Designing a nanobody against a TRX domain-containing protein

The target is the spermatogenesis-associated protein 20-like TRX domain-containing protein from Campylobacterota.

Target sequence: MGTYLYDFDEEIVKQKSVKFEGFEKALQRAKKEDKIIMIEAMSRTCHFCRKMEREVMIDTEVIRAIERDFIPVSIDISTHALPLGLKAELTPSFIFIDKYGNVLGNIPGAWGKQDFLALLKEAKEAAKSKKAKK

Starting nanobody, numbered sequentially rather than by an antibody scheme: QVQLVESGGGLVQAGGSLRLSCAASGFSKRFSIMHWYRQAPGKEREWVAAIFYKGDQTHYADSVKGRFTISRDNAKNTVYLQMNSLKPEDTAVYYCNVKQYSFGEPPKDYWGQGTQVTVSS

In silico complex, binder last:
Amino acid sequence: MGTYLYDFDEEIVKQKSVKFEGFEKALQRAKKEDKIIMIEAMSRTCHFCRKMEREVMIDTEVIRAIERDFIPVSIDISTHALPLGLKAELTPSFIFIDKYGNVLGNIPGAWGKQDFLALLKEAKEAAKSKKAKK
Amino acid sequence: QVQLVESGGGLVQAGGSLRLSCAASGFSKRFSIMHWYRQAPGKEREWVAAIFYKGDQTHYADSVKGRFTISRDNAKNTVYLQMNSLKPEDTAVYYCNVKQYSFGEPPKDYWGQGTQVTVSS
């Protein structure tokens, strides 16, 4: 079963943008690198998805924050199911999964830079809390 | 604590307009989304529109696109639903809802008591 697929808009994604992986590969890397999987649930016709990609996902500080602690995955939910039976009622949605497959959060919305950086910080804090209980 | 109070419902002829208000307090979460839902007699509650806490992102059900507009007045902590070109099919109790999203737990739902909208033919 295909649990992931990415769809790039070539015009938007070619410039200094976050590189997205397939979910199965992302899970393997998350285990090796001790990182958090970040799924962007999106669609090709989603205006807010494209706006965020153009304005936030190309920001150098955002790219560095993602690369440091996360494995990004992009899934077009108009054509593919989310992994683990997950659902996204609005696009974009950001779903965070730890290296053990536990869902840390499922947060809808297109975010500006500062709010998105805060979202990443909260995901990291949630992963630490889960790890500490182990 | 979150408190939600709807107002502005009433009886209106088809083709008319109404503006619903939801006075909403007690939420300040960055990741909260405010919604309007509606429920007609004998039907399941259906989603109508959403606006994010920041006020820039809006979404609409296909059945209301182009006719309804959701908006927010931050100074008054109030969310609005402007309903134009009303049809008898829009007759329902309209509910204000806040979904608060967070990490480590399911989203929390808060509901108002609802306001009746009746559209006569």

Every structure and change in binding described here is a computed prediction, not a laboratory measurement.

1. Q: In the binder's CDR1, R30 forms salt bridges with target D115 and E122, and F31 rests against target I107, W111, L119 and E122. In CDR3, Y101 leans on target P108. What do R30->H, F31->Q and Y101->D do together?

A: Predicted binding is far weaker, so the starting nanobody remains the template for the next design. H30 holds no lasting contact, Q31 only grazes target E122, and D101 skims target N106, I107 and P108. Giving up both charge pairing and aromatic packing probably explains the drop, though the cost cannot be divided among the substitutions.

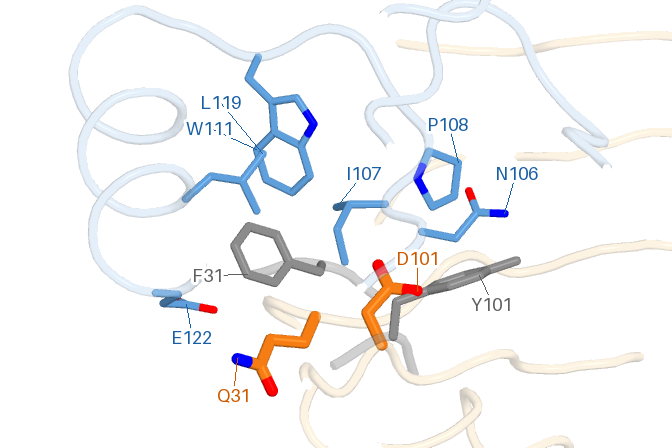
Binder F31->Q and Y101->D, with old side chains in gray, new ones in orange, and target residues including P108, W111 and E122 in blue. Only one of the repeated predictions is pictured each time, with dashes for its possible hydrogen bonds; the text follows the consensus of the predictions, so the two can differ.

2. Q: Binder G104, in CDR3, makes a backbone-to-backbone hydrogen bond with target L104, which happens to share its number. What comes of G104->L?

A: Predicted affinity is higher, and this design becomes the template. The hydrogen bond survives, and the new leucine lies against target L104 and A126. It likely helps by covering nonpolar surface that glycine, with no side chain, cannot reach.

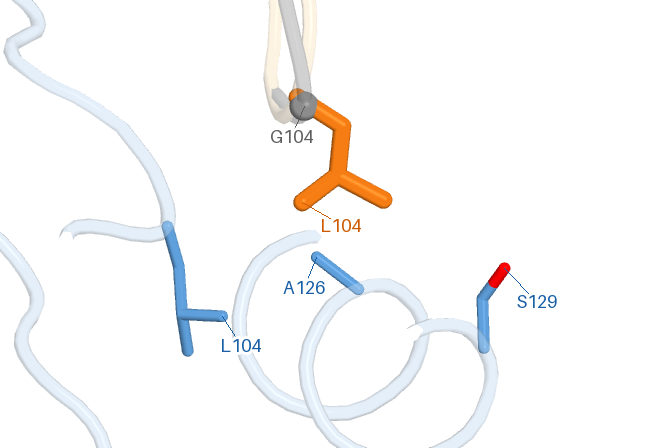
Binder G104->L beside target L104, A126 and S129.

3. Q: Binder D56, in CDR2, brushes target F48. In CDR3, K99 pairs with target E89, while F103 sits between target strand residues F96, L104, G105 and I107 and helix residues L119, E122, A123 and A126. How does a design with D56->E, K99->Y and F103->P fare?

A: It ranks far lower and is dropped. The binder can no longer be placed reliably on the target, so its new contacts are unknown. Proline is a plausible culprit, since it removes a well-buried ring and restricts the loop's backbone, but this design does not test it alone.

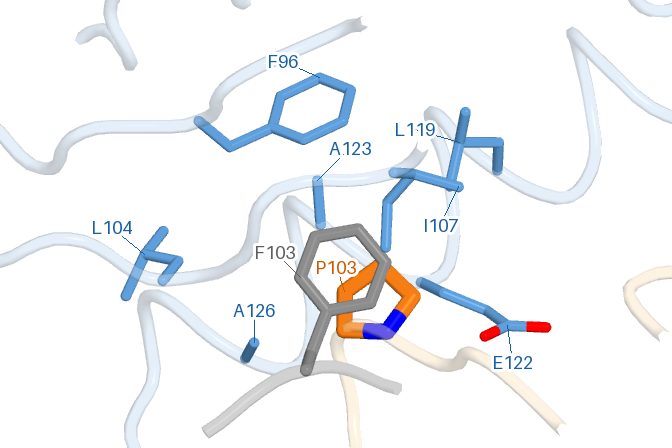
Binder F103->P among target F96, L104, I107, L119 and A123.

4. Q: Binder F31 presses its ring against target I107, W111, L119 and E122. What happens when F31->Y adds a hydroxyl?

A: The substitution is predicted to be advantageous and joins the template. Y31 keeps the same packing and adds a hydrogen bond to target E122, although binder R30 loses its salt bridge to target D115. Tyrosine seems well matched to a hydrophobic patch with an acidic edge.

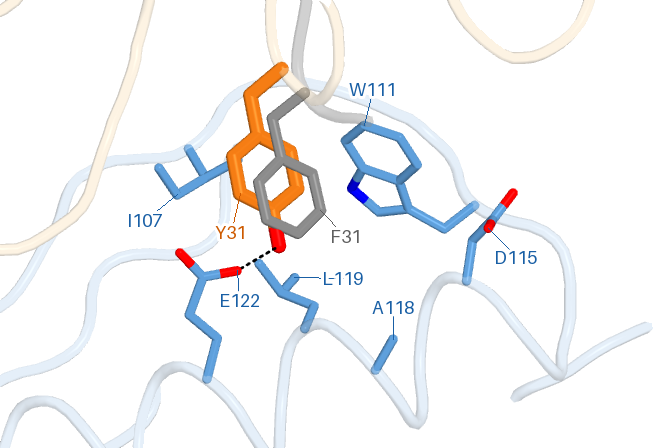
Binder F31->Y with target I107, W111, L119 and E122.

5. Q: Binder Y31 now covers that patch and hydrogen-bonds to target E122. How does Y31->R compare?

A: Predicted affinity is about the same, and the template keeps tyrosine. R31 forms a salt bridge with target E122 and still lies along W111 and L119, but leaves I107. Binder Q57 also loses a hydrogen bond to the backbone of target T91. The charge pair may offset these losses, with arginine's long side chain partly standing in for the ring.

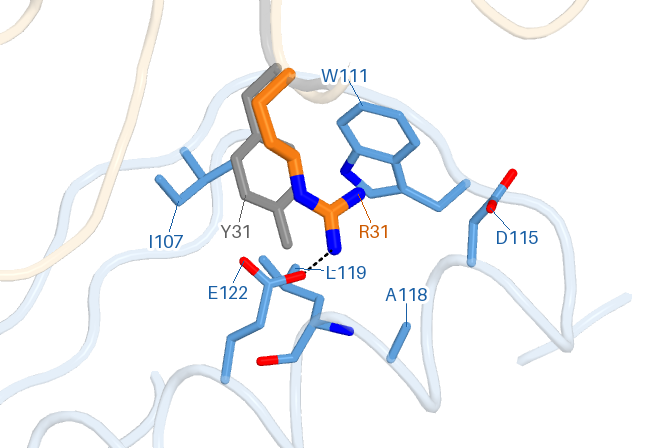
Binder Y31->R near target I107, W111, L119 and E122.

6. Q: Binder H59, in CDR2, contacts target F48 and L90, and binder Y101 contacts target P108. Binder L104 has its backbone bond to target L104 and packing against target L104 and A126. What follows from H59->E, Y101->S and L104->T?

A: The set is predicted to be severely damaging, and the template stands. E59 retains the histidine's neighbors, S101 trades ring packing for a hydrogen bond to the backbone of target N106, and T104 loses all stable contact, including the backbone bond. Binder I33 and K99 gain packing against target L90 and E89, respectively. A loosened CDR3 may be responsible, as may a charge placed against nonpolar residues.

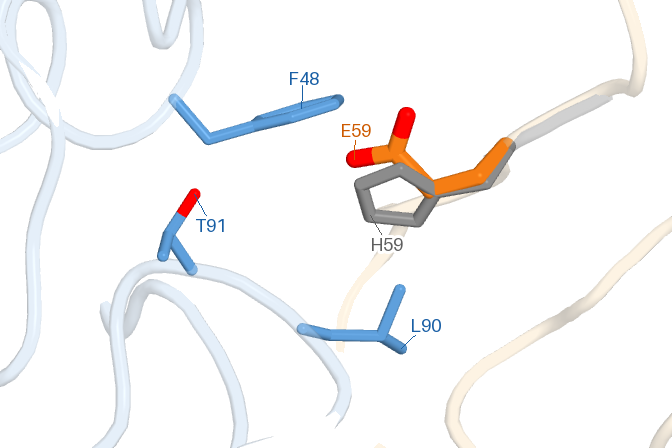
Binder H59->E next to target F48, L90 and T91.

7. Q: Binder R30 pairs with target E122, binder Y31 hydrogen-bonds to that glutamate from the W111 patch, and binder Y101 rests on target P108. What is the effect of R30->P, Y31->F and Y101->N?

A: Predicted binding is weaker, so none is kept. P30 only brushes target W111, F31 keeps its packing without the hydrogen bond, and N101 still meets target P108. Binder K54 gains contact with target W111. The loss of polar bonds to target E122 is a likely contributor, consistent with design 4, though the smaller residue at 101 could also matter.

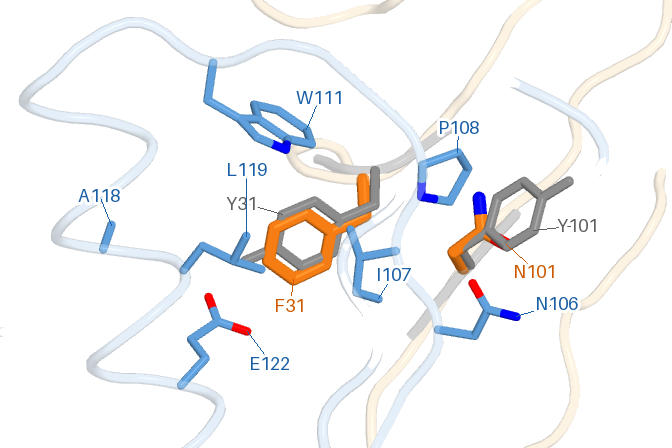
Binder Y31->F and Y101->N with target I107, P108, W111 and E122.

8. Q: Binder F103 occupies the pocket formed by target F96, L104, G105, I107, L119, E122, A123 and A126. What does the smaller, polar side chain of F103->N do there?

A: This design ranks lower, and phenylalanine stays. N103 hydrogen-bonds to the backbone of target L119 and uses its own backbone to bond with E122, but loses target L104, G105 and A126. Binder R30 and Y31 shift their polar bonds from target E122 to D115. The new bonds apparently do not repay the lost nonpolar packing.

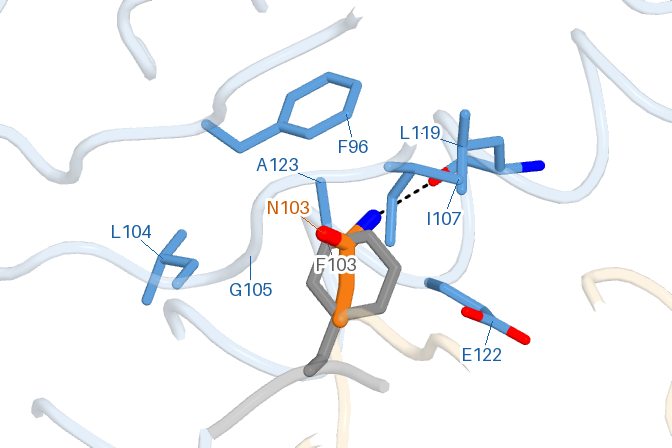
Binder F103->N among target F96, I107, L119, E122 and A123.

9. Q: Binder F103 spans its pocket from the target's strands to its helix. What about a different ring, with F103->H?

A: Predicted affinity is lower, leaving the template unchanged. H103 reaches target F96, E122, A123 and A126 but no longer L104, G105, I107 or L119. A ring alone seems insufficient, probably because histidine is smaller and more polar than phenylalanine.

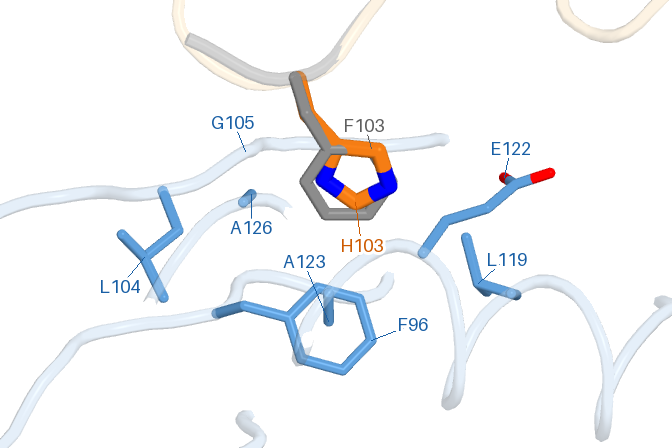
Binder F103->H with target F96, E122, A123 and A126.

10. Q: Binder Q57, in CDR2, lies against target F48 and hydrogen-bonds to the backbones of target T91 and A110. How does Q57->L fare?

A: It is predicted to be damaging and is set aside. L57 touches target F48 and A110, and binder I33 gains contact with target L90, but the hydrogen bonds disappear. This spot probably favors an amide that can satisfy the target's backbone groups, which leucine's side chain cannot do.

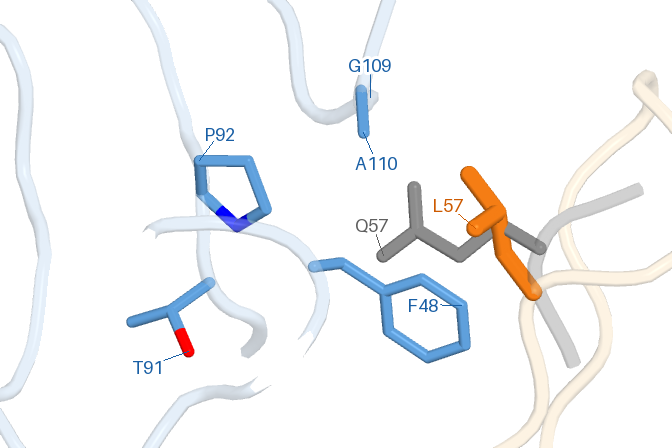
Binder Q57->L beside target F48, T91 and A110.

11. Q: The ring of binder F103 reaches from target F96 and G105 across to L119 and A126. What happens with the short, branched side chain of F103->T?

A: Weaker binding is predicted, and the template retains F103. T103 contacts target F96, L104, I107 and A123 and bonds to the backbones of E122 and A123. Binder R30 and Y31 again turn from target E122 toward D115. As with asparagine and histidine, the likely problem is an underfilled hydrophobic pocket.

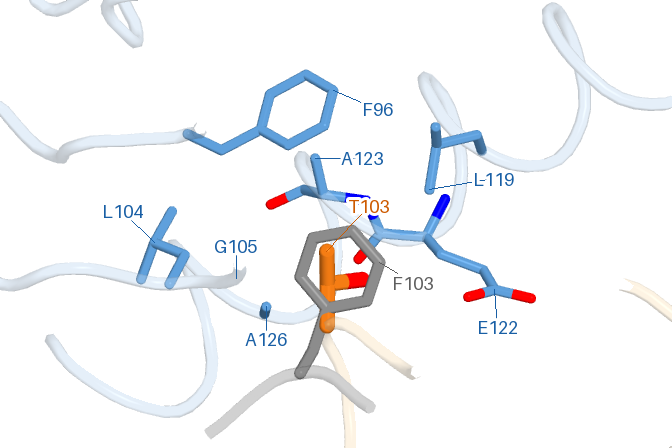
Binder F103->T among target F96, L104, E122 and A123.

12. Q: Binder R30 makes a salt bridge with target E122. What does R30->K change?

A: The substitution is predicted to be tolerated, with no clear gain, so arginine stays. K30 forms the same salt bridge, suggesting that either positively charged side chain can serve.

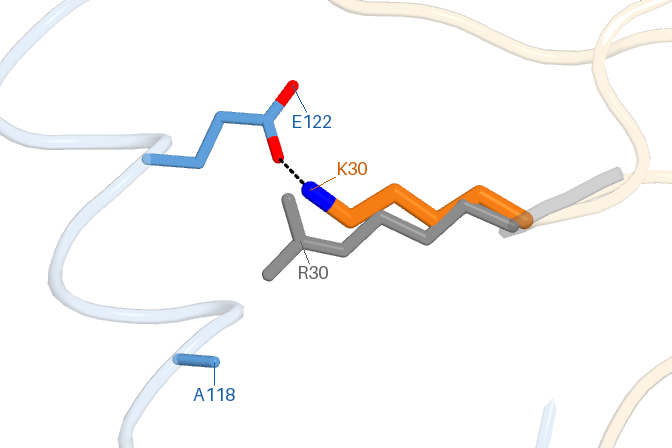
Binder R30->K near target A118 and E122.

13. Q: Binder I33, in CDR1, touches target P108, while G55 and D56 in CDR2 have no lasting target contact in this template. What is the result of I33->V, G55->I and D56->P?

A: Predicted binding is stronger, and all three enter the template. V33 meets target L90 instead of P108, I55 settles against target G109, A110 and W111, and P56 grazes target F48. The isoleucine's added packing is an appealing explanation, and proline may steady the loop, but no single substitution can be credited.

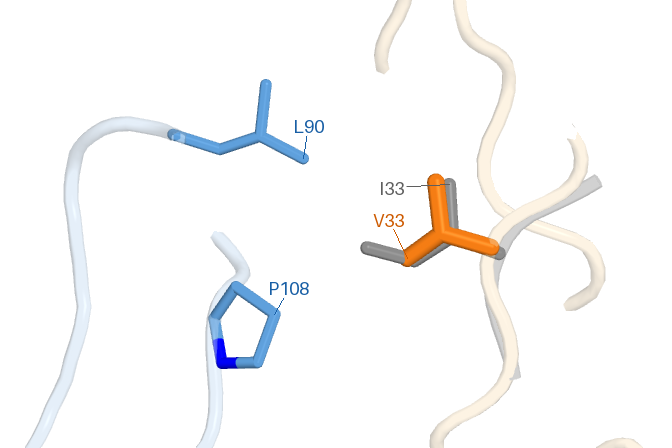
Binder I33->V with target L90 and P108.

14. Q: In the updated template, binder Y31 still contacts target I107, W111 and L119 and hydrogen-bonds to E122. How does Y31->R do in this setting?

A: It ranks about level with the template, which keeps Y31. R31 again lies along target W111 and L119 and pairs with E122, while binder V33 loses contact with target L90. As in design 5, a salt bridge appears to balance reduced packing.

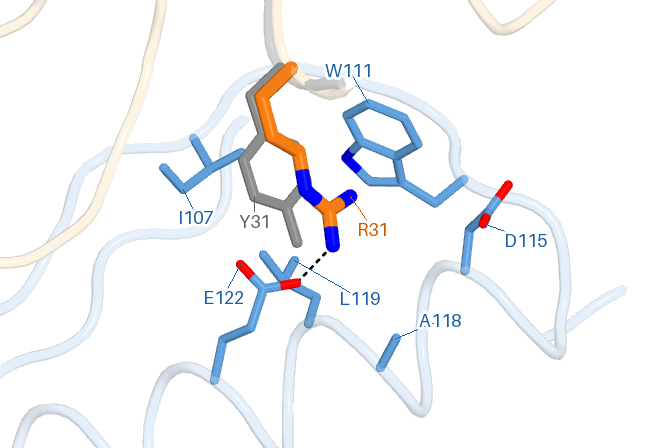
Binder Y31->R beside target I107, W111, L119 and E122.

15. Q: Binder R30 pairs with target E122, and binder K54 in CDR2 skims target W111. Binder L104 bonds to the backbone of target L104 and nestles against target L104, A126 and K130. What do R30->K, K54->S and L104->I bring?

A: Predicted affinity is essentially unchanged, and the set is not adopted. K30 preserves the salt bridge, and S54 sits against target W111. I104 keeps the backbone bond and contacts target A126, K131 and A132, while binder F103 loses touch with target L104. Isoleucine seems able to fill leucine's role, at least in this combination.

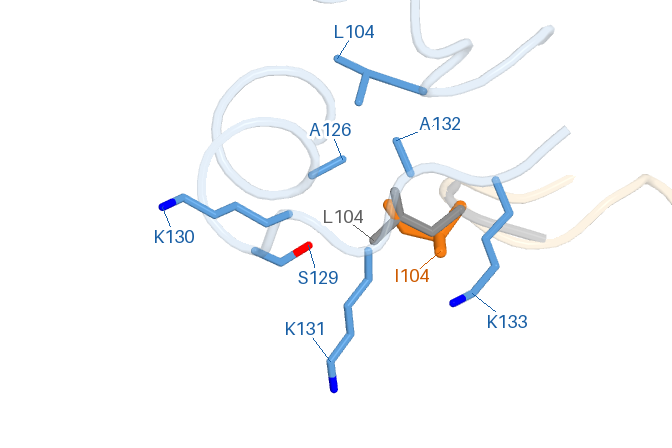
Binder L104->I with target L104, A126, K130, K131 and A132.

16. Q: Binder K99 forms a salt bridge with target E89. What does K99->Y do on its own?

A: Predicted binding holds about steady, and lysine remains. Y99 makes no persistent target contact, so the salt bridge may contribute little, as is common for charge pairs exposed to water. This suggests that the drop in design 3 owes more to its other substitutions.

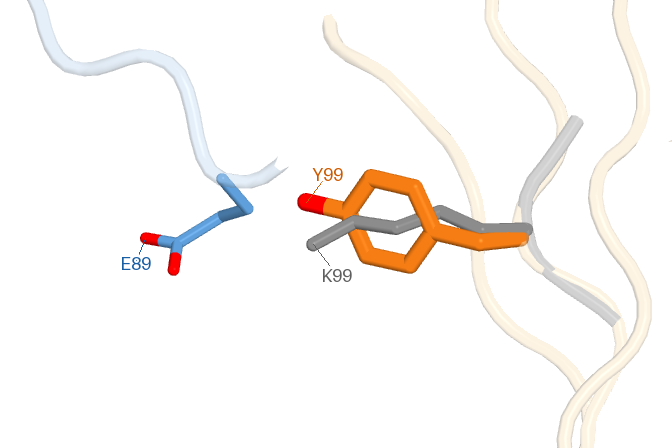
Binder K99->Y and target E89.

17. Q: Binder M34 in CDR1 and K108 in CDR3 have no stable target contact, and binder S102 lightly touches target G105 and I107. Where do M34->L, S102->A and K108->Q leave the design?

A: They are predicted to be tolerated without benefit, and the template stays as it is. L34 and Q108 remain unengaged, and A102 makes the same light contacts as serine. These side chains probably add little to the interface.

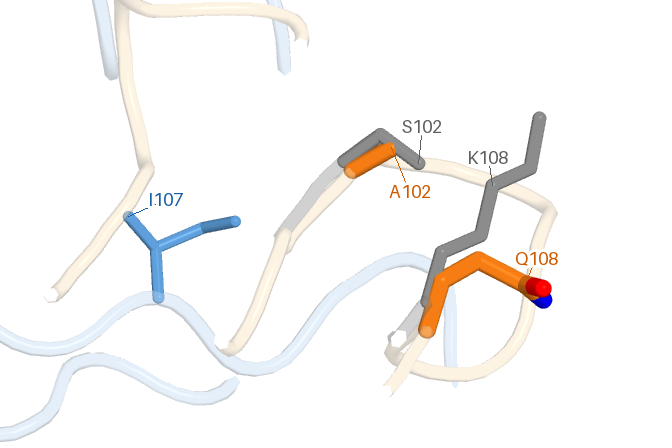
Binder S102->A and K108->Q with target I107.

18. Q: Binder I55 covers target G109, A110 and W111. Binder L104 holds its backbone bond and contacts target L104, A126 and K130, while binder P107 in CDR3 has no regular target partner. What happens with I55->S, L104->N and P107->E?

A: The design ranks lower and is not carried forward. S55 only grazes target A110, and E107 finds no partner. N104 keeps the backbone bond, touches target A126 and hydrogen-bonds to its backbone, but loses the packing against target L104 and K130. Reduced nonpolar contact at binder positions 55 and 104 is a likely cause, though their effects are not separated.

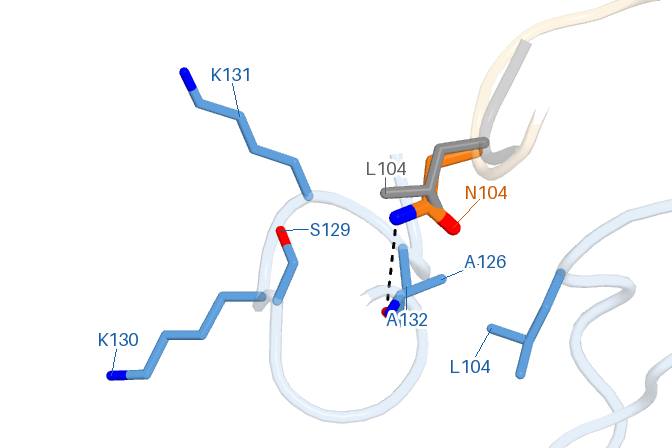
Binder L104->N beside target L104, A126, S129 and K130.

The best design overall is design 13, which carries F31->Y, I33->V, G55->I, D56->P and G104->L. It ranks far higher than the starting nanobody, and its interface is predicted with confidence.

Final sequence: QVQLVESGGGLVQAGGSLRLSCAASGFSKRYSVMHWYRQAPGKEREWVAAIFYKIPQTHYADSVKGRFTISRDNAKNTVYLQMNSLKPEDTAVYYCNVKQYSFLEPPKDYWGQGTQVTVSS

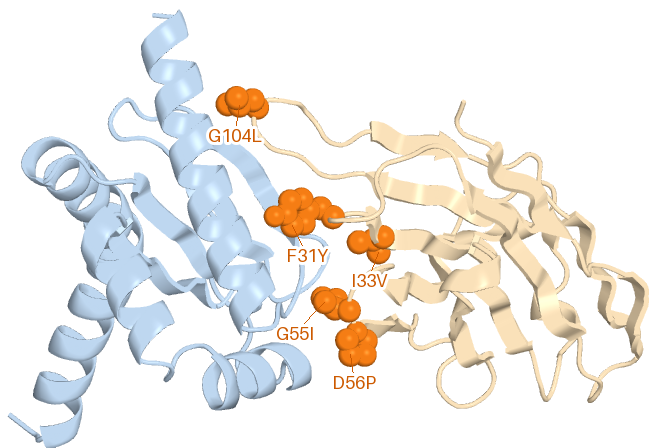
The whole final complex, with the target in pale blue, the binder in pale orange and side chains that differ from the start as orange spheres.

For this target, the predictions favor a CDR3 anchored by phenylalanine at binder position 103, filling the pocket between the target's strands and helix. Beside it, position 104 does best with an aliphatic side chain, leucine or probably isoleucine, that covers target A126 while preserving the backbone bond to target L104.

In CDR1, position 31 favors a side chain that both lies against target W111 and L119 and bonds to E122, as tyrosine and arginine do. Position 30 can pair with that glutamate through arginine or lysine. In CDR2, glutamine at 57 suits the target's backbone at T91 and A110, and I55 and P56 are favored as a group with CDR1's V33. Binder F52, H59 and Y101 supply further ring contacts around target F48, L90 and P108, though none is tested alone.

The predictions argue against smaller or more polar residues at binder position 103, and against trading the hydrogen bonds of Q57 for a nonpolar side chain. They also disfavor combinations that put small polar residues in place of the packing side chains at 31, 55, 101 or 104. Binder positions 34, 54, 99, 102 and 108 appear to leave more room for change.